Q: The target is a putative GNAT-family acetyltransferase from Streptococcus: MLYREIQDSDIERLEELYQKEKWTSFKSHMIQSLKDKSHWVIAEEDGNICGFARYITDGVLTVYLCELIVATDFRQQGIGRSLIQEIFSRHVGLRIDLASFNDDFYDRLSFRKIGSAYRNYGERNTDS

The starting antibody Fv, numbered sequentially along each chain (H: heavy, L: light, target residues unprefixed), is: VH: QVQLVQSGAEVKKPGASVKVSCKASGYSVSIFIIHWVRQAPGQGLEYMGWITINYGKTNYAQKFQGRVTMTRDTSISTVYMEVRRLRSDDTAVYYCATLFMEFDVWGQGTLVTVSS VL: DIVMTQSPSSLSASVGDRVTITCRASQNIEFALHWYQHEPGKAPKLLIYAADRLKGGVTSRFSGSGSGTDFTLTISTLQPEDFATYYCLQLYGLLWTFGGGTKVDIK

Folding the sequences together gives this model.
Amino acid sequence: MLYREIQDSDIERLEELYQKEKWTSFKSHMIQSLKDKSHWVIAEEDGNICGFARYITDGVLTVYLCELIVATDFRQQGIGRSLIQEIFSRHVGLRIDLASFNDDFYDRLSFRKIGSAYRNYGERNTDS
Amino acid sequence: QVQLVQSGAEVKKPGASVKVSCKASGYSVSIFIIHWVRQAPGQGLEYMGWITINYGKTNYAQKFQGRVTMTRDTSISTVYMEVRRLRSDDTAVYYCATLFMEFDVWGQGTLVTVSS
Amino acid sequence: DIVMTQSPSSLSASVGDRVTITCRASQNIEFALHWYQHEPGKAPKLLIYAADRLKGGVTSRFSGSGSGTDFTLTISTLQPEDFATYYCLQLYGLLWTFGGGTKVDIK
């Protein structure tokens, strides 16, 4: 299992993984726009993308984990844990914060609930 | 299983250097952060610093700055910890460890004896 | 640097006793604290991680509590195999710090 940076050739497969998890706003053009504005860890074995994580960070205190997805066929192999461990090895000493939509998953990864997450939207530009 | 295997015991004279190796084996070892801890006779555990296998990034506790160098060879998943200008109070068992959440793996320890 | 003050430095207890060991951090470290058991000639063994989570395979006689600056390790019913030295470890900072250790002797 190789843990690497995102490449342009990954984008179609990443869209498939997002769509299978019902994260339908992550179309190829959105992923392309995010590619250079966030950080990615791609888990790959023999040319197959087995999972990935996308995060943002200030480089000083906080990593915010935006999405973590493990492909269905590769679950229960510790890939989710390894994706998080790779992020920590890139950013030693920084904390990882997230908003959980699956508490059992993150509890198994030894995260602790520290508060509530809130979301609001600014005005949206419809001319995208 | 993940294992950390260290090099054998060493006897050194004051002023010499020692380089202890720690080989990681098992699943996805390249993403490990390797920590070094020592224990002198009759003393508590003392943290020395860390190195990342993948990136070779290092940080040393202030007591060891300038005397300790950590390096790695990714091709054999091995890290090295070198203590230079050895003194008698550097006599200790040196451990490498990888600690991640509940994941707790330690090397077997390497006794370094510094004596005239 | 974050200083970890561990107490007591040693204690004697009988099999079956409840034992408590404390660590105090010089600043708020949230829940970033581990508890280790160490026997001479062996590598340290993780008992409790993230202040209060029991590591898999560790007997439930061990428990951890606390957050912020004050932390406690408890052995509910001391067994002969529990005499060892116990250390807390803070993981909040970029560089880690052990407490001074608590040696537990069987009476």
């Amino acid at each position: 299992m190789l843990y690497r940076e995102i490449q342009d050739s990954d984008i179609e497969r990443l869209e498939e993984l997002y769509q299978k998890e019902k994260w339908t706003s992550f179309k190829s053009h959105m992923i392309q726009s995010l590619k250079d504005k966030s950080h990615w860890v791609i888990a790959e074995e023999d040319g197959n993308i087995c999972g990935f994580a996308r995060y943002i960070t200030d480089g000083v205190l906080t990593v915010y984990l935006c999405e973590l997805i493990v492909a269905t066929d590769f679950r229960q192999q510790g890939i989710g844990r390894s994706l998080i461990q790779e992020i920590f090895s890139r950013h030693v000493g920084l904390r990882i914060d997230l908003a959980s939509f699956n508490d059992d998953f993150y509890d198994r990864l030894s995260f602790r609930k520290i508060g509530s997450a809130y979301r609001n939207y600014g005005e949206r530009n419809t001319d995208s | 299983q993940v294992q950390l295997v260290q090099s054998g015991a060493e006897v050194k004279k004051p002023g010499a250097s020692v380089k202890v190796s720690c080989k990681a084996s098992g699943y996805s070892v390249s993403i490990f952060i390797i920590h070094w801890v020592r224990q002198a006779p009759g003393q508590g555990l003392e943290y020395m610093g860390w190195i990342t296998i993948n990136y070779g990034k290092t940080n040393y506790a202030q007591k060891f700055q300038g005397r300790v160098t950590m390096t790695r060879d990714t091709s054999i998943s091995t890290v090295y910890m070198e203590v230079r200008r050895l003194r008698s109070d550097d006599t200790a068992v040196y451990y490498c460890a990888t600690l991640f959440m509940e994941f707790d793996v330690w090397g077997q320890g390497t006794l370094v004896t510094v004596s005239s | 640097d974050i200083v970890m003050t561990q107490s007591p430095s040693s204690l004697s207890a009988s099999v079956g006793d409840r034992v408590t060991i404390t660590c105090r951090a010089s600043q708020n470290i949230e829940f970033a604290l581990h508890w280790y058991q160490h026997e001479p000639g062996k590598a340290p063994k993780l008992l409790i991680y993230a202040a209060d989570r029991l590591k898999g395979g560790v007997t439930s006689r061990f428990s951890g509590s606390g957050s912020g600056t004050d932390f406690t390790l408890t052995i509910s019913t001391l067994q002969p195999e529990d005499f060892a030295t116990y250390y807390c470890l803070q993981l909040y900072g970029l560089l880690w710090t052990f407490g001074g250790g608590t040696k537990v002797d069987i009476k």

A: All structures and binding effects here are computed predictions, not measurements.

Q: How does a design with valine in place of H:Ile31, leucine in place of H:Asn54 and tryptophan in place of L:Tyr49 fare against the start?

A: It is predicted to fare far worse, so the start remains the parent. Originally, H:Ile31 rests against Tyr3, Ser82, Gln85 and Glu86, H:Asn54 grazes Glu86, and L:Tyr49 meets Ser110. The new design has no reliable modelled placement, so contacts cannot explain the loss.

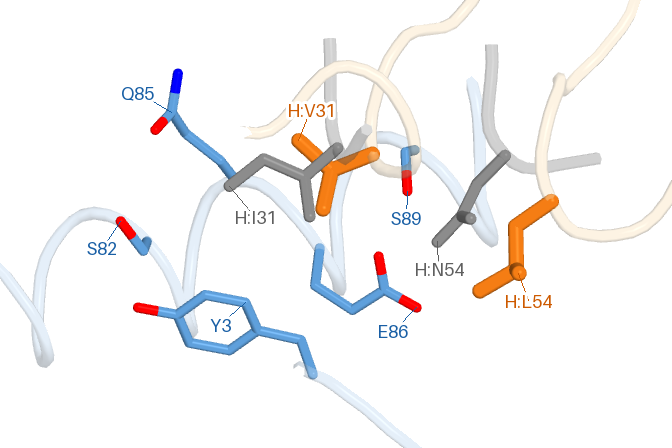
Valine in place of H:Ile31 and leucine in place of H:Asn54 near Tyr3 and Glu86, with old side chains gray, new ones orange and target residues blue. Dashes in these pictures mark polar contacts in a single prediction; only those that persist from model to model count as bonds in the text.

Q: With threonine in place of H:Ile31, leucine in place of H:Phe32 and histidine in place of H:Tyr55, would binding get stronger?

A: Yes, it is predicted to, and this becomes the parent. H:Thr31 keeps Tyr3, Gln85 and Glu86 but leaves Ser82, H:Leu32 eases off Gln85, and H:His55 retains the hydrogen bond to Glu86 but not to Arg90. Nearby, H:Ser28 gains a hydrogen bond to Tyr3. Smaller side chains may let these loops settle better against the target helix, though no change can be credited alone.

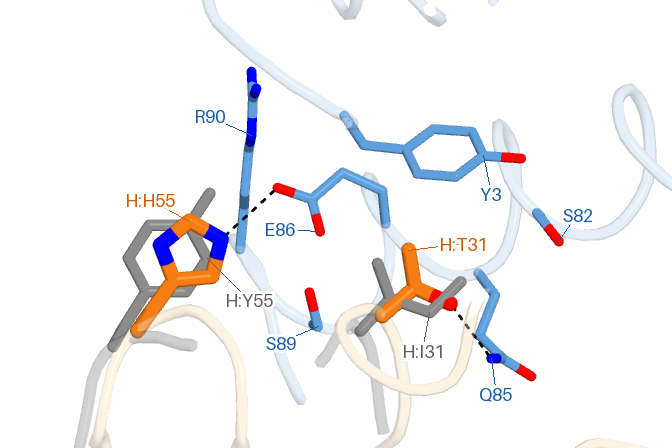
Threonine in place of H:Ile31 and histidine in place of H:Tyr55, with Tyr3, Glu86 and Arg90.

Q: Are asparagine in place of H:Leu32, leucine in place of H:Asn54 and proline in place of H:Phe100 harmful or helpful?

A: Very harmful, by prediction, and no dependable complex emerges. In the parent, H:Leu32 skims Gln85, H:Asn54 hydrogen-bonds to Glu86, and H:Phe100 lies against Arg81, Ile84, Gln85 and Phe88. Leucine's side chain cannot hydrogen-bond, while proline removes an aromatic ring and may distort CDR-H3.

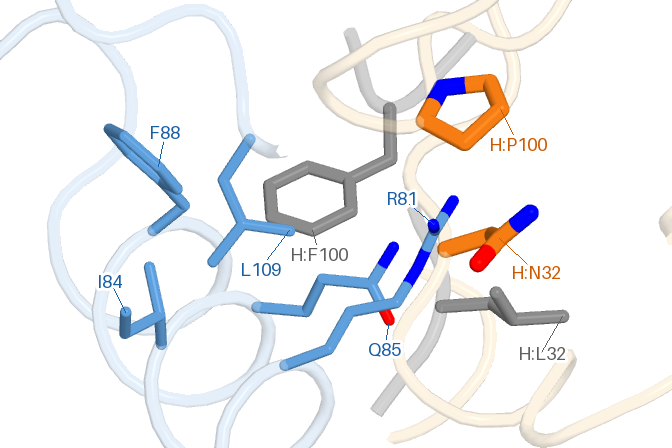
Proline in place of H:Phe100 and asparagine in place of H:Leu32, with Arg81, Gln85 and Phe88.

Q: Do aspartate in place of H:Ser28, phenylalanine in place of H:Met101 and proline in place of L:Leu94 give the target a stronger partner?

A: Yes, a stronger predicted partner, and the new parent. In CDR-H1, H:Asp28 keeps the hydrogen bond to Tyr3 and adds another to Ser82. In CDR-H3, H:Phe101 retains methionine's contacts with Phe88, Leu109 and Ser110 and also reaches Ile84 and Phe111, suggesting that its ring suits this largely hydrophobic patch. L:Pro94 gives up Val92, which H:Ile33 now touches.

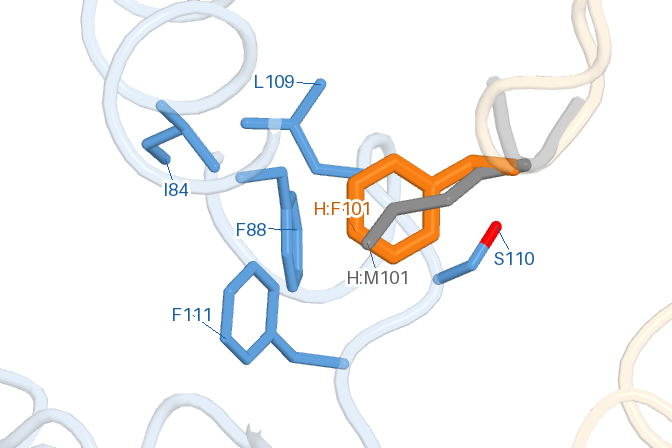
Phenylalanine in place of H:Met101, with Ile84, Phe88, Leu109 and Phe111.

Q: Would lysine in place of H:Thr52, tyrosine in place of H:Phe103 and glutamate in place of L:Asp52 disrupt binding?

A: Yes, predicted binding is severely disrupted. The parent sets H:Thr52 against Ser89 and H:Phe103 against Arg81, while L:Asp52 forms a salt bridge with Arg112. Every replacement is larger, so crowding is plausible, but there is no trustworthy structure to confirm it.

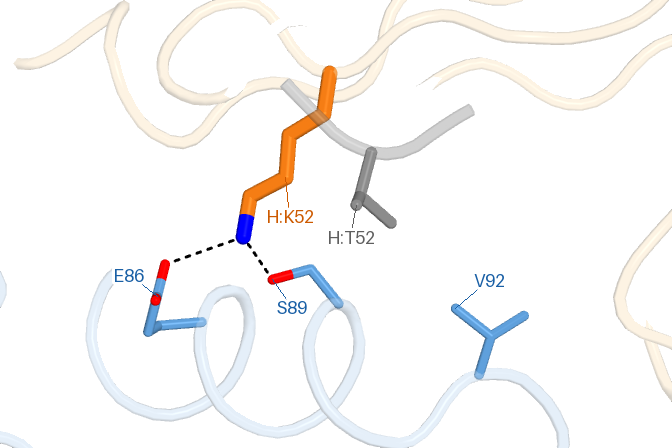
Lysine in place of H:Thr52, with Glu86, Ser89 and Val92.

Q: With glutamine in place of H:His55, histidine in place of L:Tyr49 and leucine in place of L:Pro94, is binding stronger or weaker?

A: Neither; it is computed to be about equal, and the parent stays. H:Gln55 still bonds to Glu86 and turns packing against Ser89 into a hydrogen bond. L:His49 nearly loses Ser110, whereas L:Leu94 recovers Val92. These positions may be tolerant, or their effects may cancel.

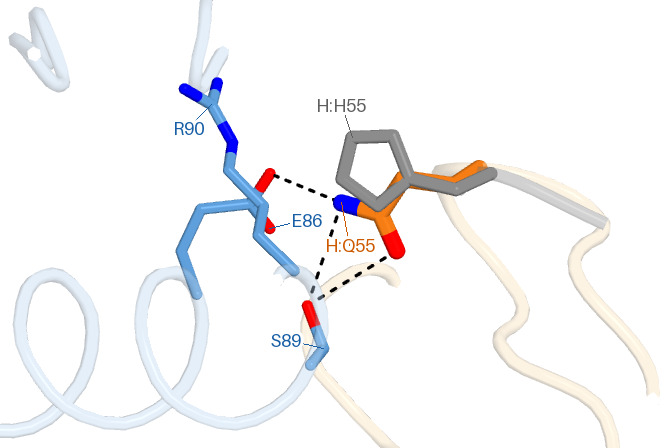
Glutamine in place of H:His55, with Glu86, Ser89 and Arg90.

Q: How does a design with leucine in place of H:Tyr27, asparagine in place of H:Asp28 and tryptophan in place of H:Phe101 fare?

A: Far worse than the parent, in the prediction. H:Leu27 loses only glancing contacts, and H:Asn28 preserves the bonds to Tyr3 and Ser82. H:Trp101, however, keeps Ser110 while losing Ile84, Phe88, Leu109 and Phe111, so its larger ring may not fit the patch.

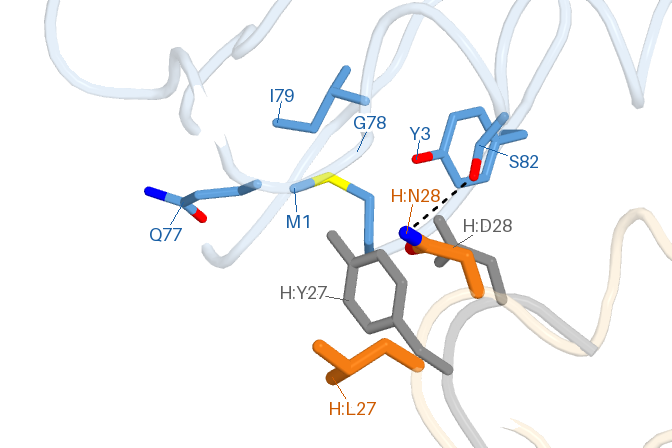
Asparagine in place of H:Asp28 and leucine in place of H:Tyr27, with Tyr3, Gln77 and Ser82.

Q: If the binder carried serine in place of H:Asp28, isoleucine in place of H:Leu32 and serine in place of H:Phe101, would binding strengthen?

A: No, it is expected to weaken. H:Ser28 loses Ser82, and H:Ile32 brushes Gln85 as leucine does. H:Ser101 touches Leu109 and hydrogen-bonds to Ser110 but leaves Ile84, Phe88 and Phe111. The new polar contact probably cannot repay the lost packing.

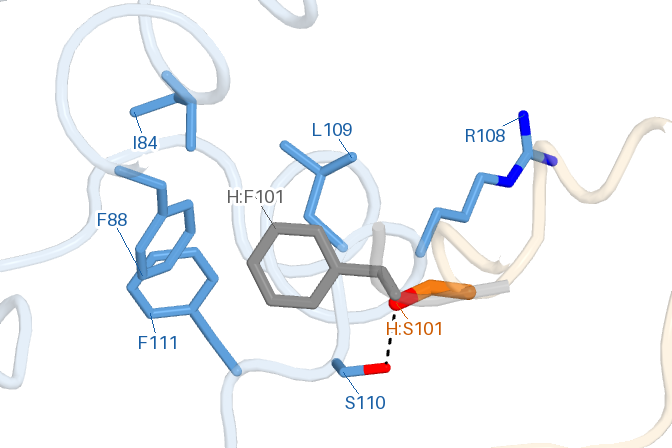
Serine in place of H:Phe101, with Phe88, Leu109 and Ser110.

Q: Are aspartate in place of H:Asn54, tryptophan in place of H:Phe101 and lysine in place of L:Asp52 harmful or helpful?

A: They are predicted to be very harmful. With no credible bound arrangement, only chemistry suggests why: H:Asp54 would put negative charge beside Glu86, L:Lys52 would turn the Arg112 salt bridge into repulsion, and tryptophan again adds bulk at the hydrophobic patch.

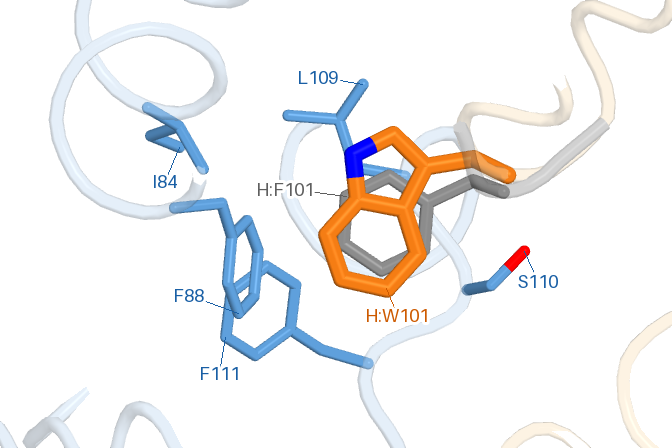
Tryptophan in place of H:Phe101, with Ile84, Phe88 and Phe111.

Q: Do tyrosine in place of H:Thr31, histidine in place of H:Lys57 and tyrosine in place of H:Phe101 make a stronger partner?

A: No, a far weaker one is predicted, and its position on the target is uncertain. Tyrosine may crowd the spot where H:Thr31 meets Tyr3, Gln85 and Glu86. Histidine may fall short of the Arg90 backbone that H:Lys57 bonds to, and H:Tyr101 would bring a hydroxyl into nonpolar surroundings.

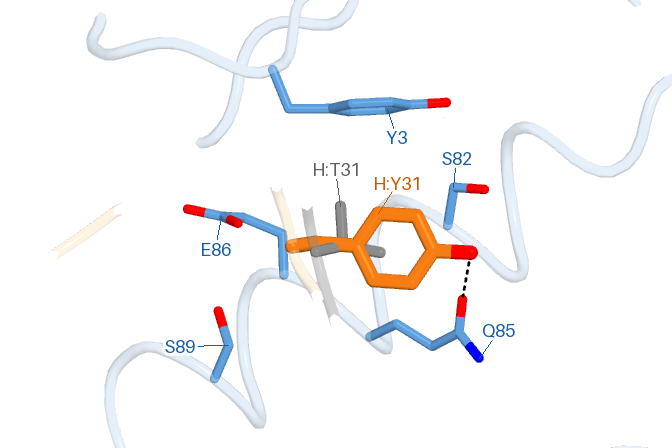
Tyrosine in place of H:Thr31, with Tyr3, Gln85 and Glu86.

Q: Would asparagine in place of H:Tyr27, serine in place of H:Thr52 and isoleucine in place of H:Phe100 disrupt binding?

A: Yes, modelled binding weakens. H:Asn27 has no lasting contact, and H:Ser52 loosens against Ser89. H:Ile100 merely grazes Arg81, where phenylalanine also covers Ile84, Gln85 and Phe88. Reduced packing along this helix is the likely cost.

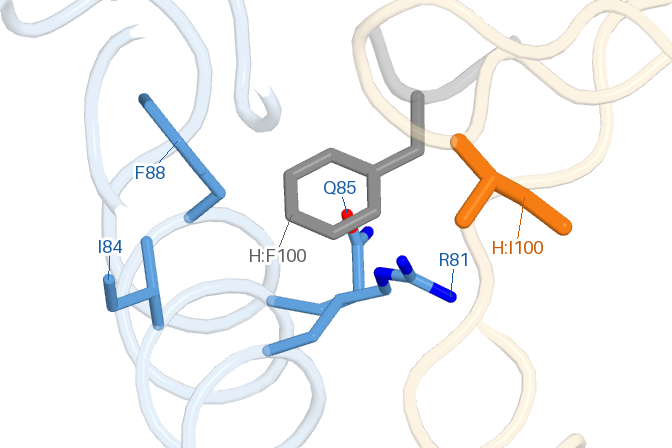
Isoleucine in place of H:Phe100, with Arg81, Ile84, Gln85 and Phe88.

Q: Which word fits binding with arginine in place of H:Tyr27, glutamine in place of H:Asn54 and tryptophan in place of L:Phe31: stronger or weaker?

A: Stronger, by prediction, and this becomes the parent. H:Arg27 turns a faint touch on Gln77 into a hydrogen bond with its backbone. The longer H:Gln54 keeps Glu86 and also bonds to the Tyr3 backbone, while L:Trp31 extends packing from Arg112 to Ile114. H:Glu102 gains a salt bridge with Arg81 too. Extra reach may help at each changed position, but the contributions cannot be separated.

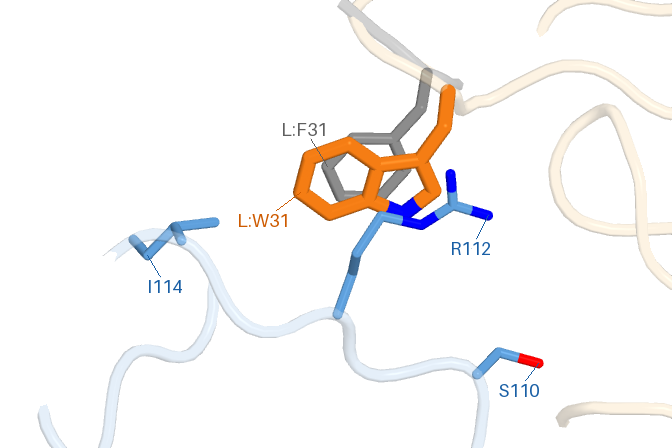
Tryptophan in place of L:Phe31, with Arg112 and Ile114.

Q: How does a design with serine in place of H:Asp28, tyrosine in place of H:His55 and aspartate in place of H:Glu102 fare?

A: Its predicted binding is far worse than the parent's. H:Ser28 loses Ser82, and H:Ile33 leaves Val92. Yet H:Tyr55 adds a hydrogen bond to Arg90, H:Asp102 keeps the Arg81 salt bridge, and H:Arg27 gains one with Glu45, so the contacts do not explain so large a drop.

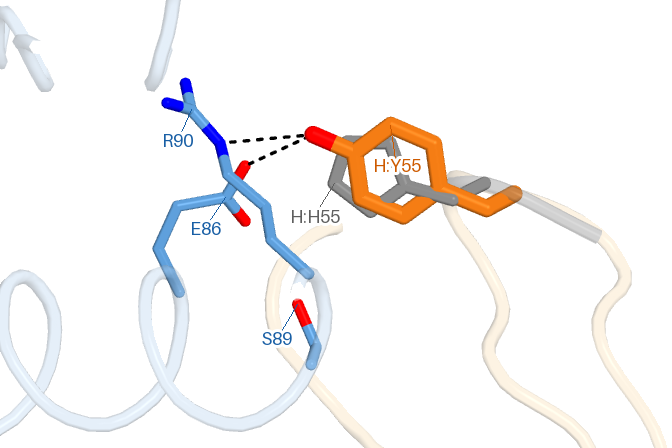
Tyrosine in place of H:His55, with Glu86, Ser89 and Arg90.

Q: With valine in place of H:Arg27, arginine in place of H:Asp28 and glutamine in place of H:Phe103, would binding get stronger?

A: No, it is expected to weaken greatly. H:Val27 loses the Gln77 bond, and H:Gln103 stays marginal at Arg81. H:Arg28 spreads onto Gln77, Gly78 and Ile79 and bonds to the Gln77 backbone, but forfeits the hydrogen bonds to Tyr3 and Ser82. Broader contact may be no substitute for those bonds.

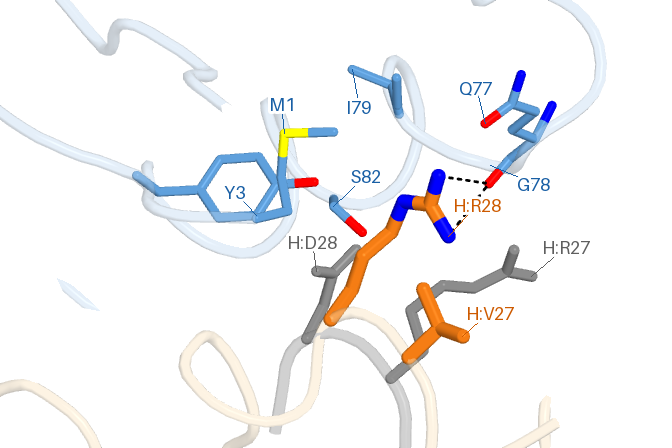
Arginine in place of H:Asp28 and valine in place of H:Arg27, with Tyr3, Gln77 and Ser82.

Q: Are asparagine in place of H:Asp28, lysine in place of H:Gln54 and leucine in place of H:Phe101 harmful or helpful?

A: Very harmful to the modelled complex. H:Lys54 gains a salt bridge with Glu86, but H:Asn28 loses the hydrogen bond to Tyr3. H:Leu101 reaches only Leu109 and Ser110, whereas this parent's phenylalanine spans Arg81, Ile84, Gln85, Phe88 and Leu109. Being hydrophobic is apparently not enough there.

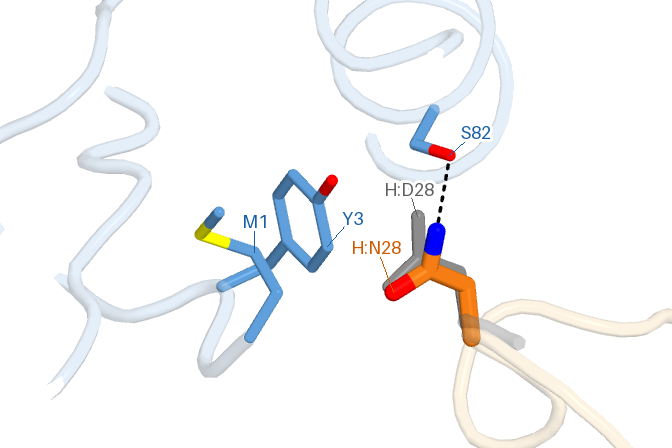
Asparagine in place of H:Asp28, with Met1, Tyr3 and Ser82.

Q: Do glycine in place of H:Asp28, valine in place of H:Leu32 and leucine in place of H:Phe101 give a stronger partner?

A: No, a far weaker predicted partner. H:Gly28 has no side chain to bond with Tyr3 or Ser82, H:Val32 still only skims Gln85, and H:Leu101 again retreats to Leu109 and Ser110. Contacts with Val92 and Ile114 also vanish, suggesting a wider loosening.

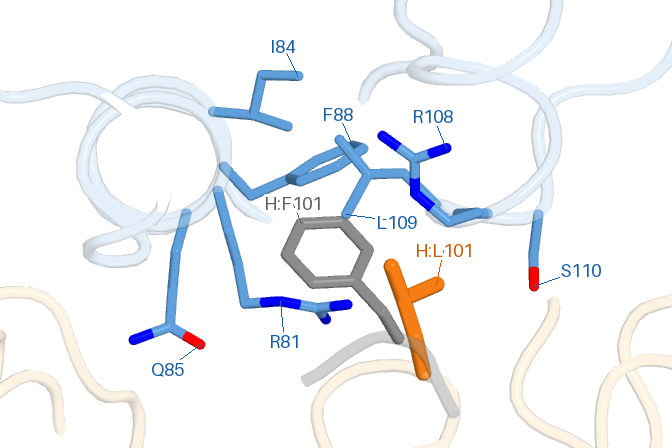
Leucine in place of H:Phe101, with Ile84, Phe88 and Leu109.

Q: Which design is best overall?

A: The one that introduces H:Arg27, H:Gln54 and L:Trp31, while inheriting H:Asp28, H:Thr31, H:Leu32, H:His55, H:Phe101 and L:Pro94. It is predicted to bind far better than the start, with a confidently modelled interface: VH: QVQLVQSGAEVKKPGASVKVSCKASGRDVSTLIIHWVRQAPGQGLEYMGWITIQHGKTNYAQKFQGRVTMTRDTSISTVYMEVRRLRSDDTAVYYCATLFFEFDVWGQGTLVTVSS VL: DIVMTQSPSSLSASVGDRVTITCRASQNIEWALHWYQHEPGKAPKLLIYAADRLKGGVTSRFSGSGSGTDFTLTISTLQPEDFATYYCLQLYGPLWTFGGGTKVDIK

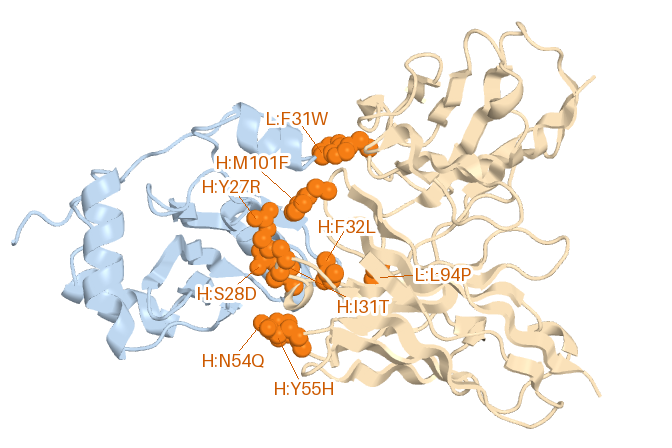
The final complex, with the target pale blue, the binder pale orange and side chains that differ from the start as orange spheres.

Q: What does this target want from a binder?

A: Because the changes come in groups, each preference is an inference. The predictions favor phenylalanines at H:100 and H:101, against the helix from Arg81 to Phe88 and neighboring Leu109. They also favor aspartate at H:28 for Tyr3 and Ser82, compact threonine at H:31, and neutral hydrogen-bonding side chains at H:54 and H:55 facing Glu86. Around these, they favor arginine at H:27 for the Gln77 backbone, and tryptophan at L:31 with aspartate at L:52 for Arg112.

They disfavor smaller, bulkier or more polar replacements for H:Phe101, losing the ring of H:Phe100, replacing H:Asp28, and introducing like charges beside Glu86 or Arg112.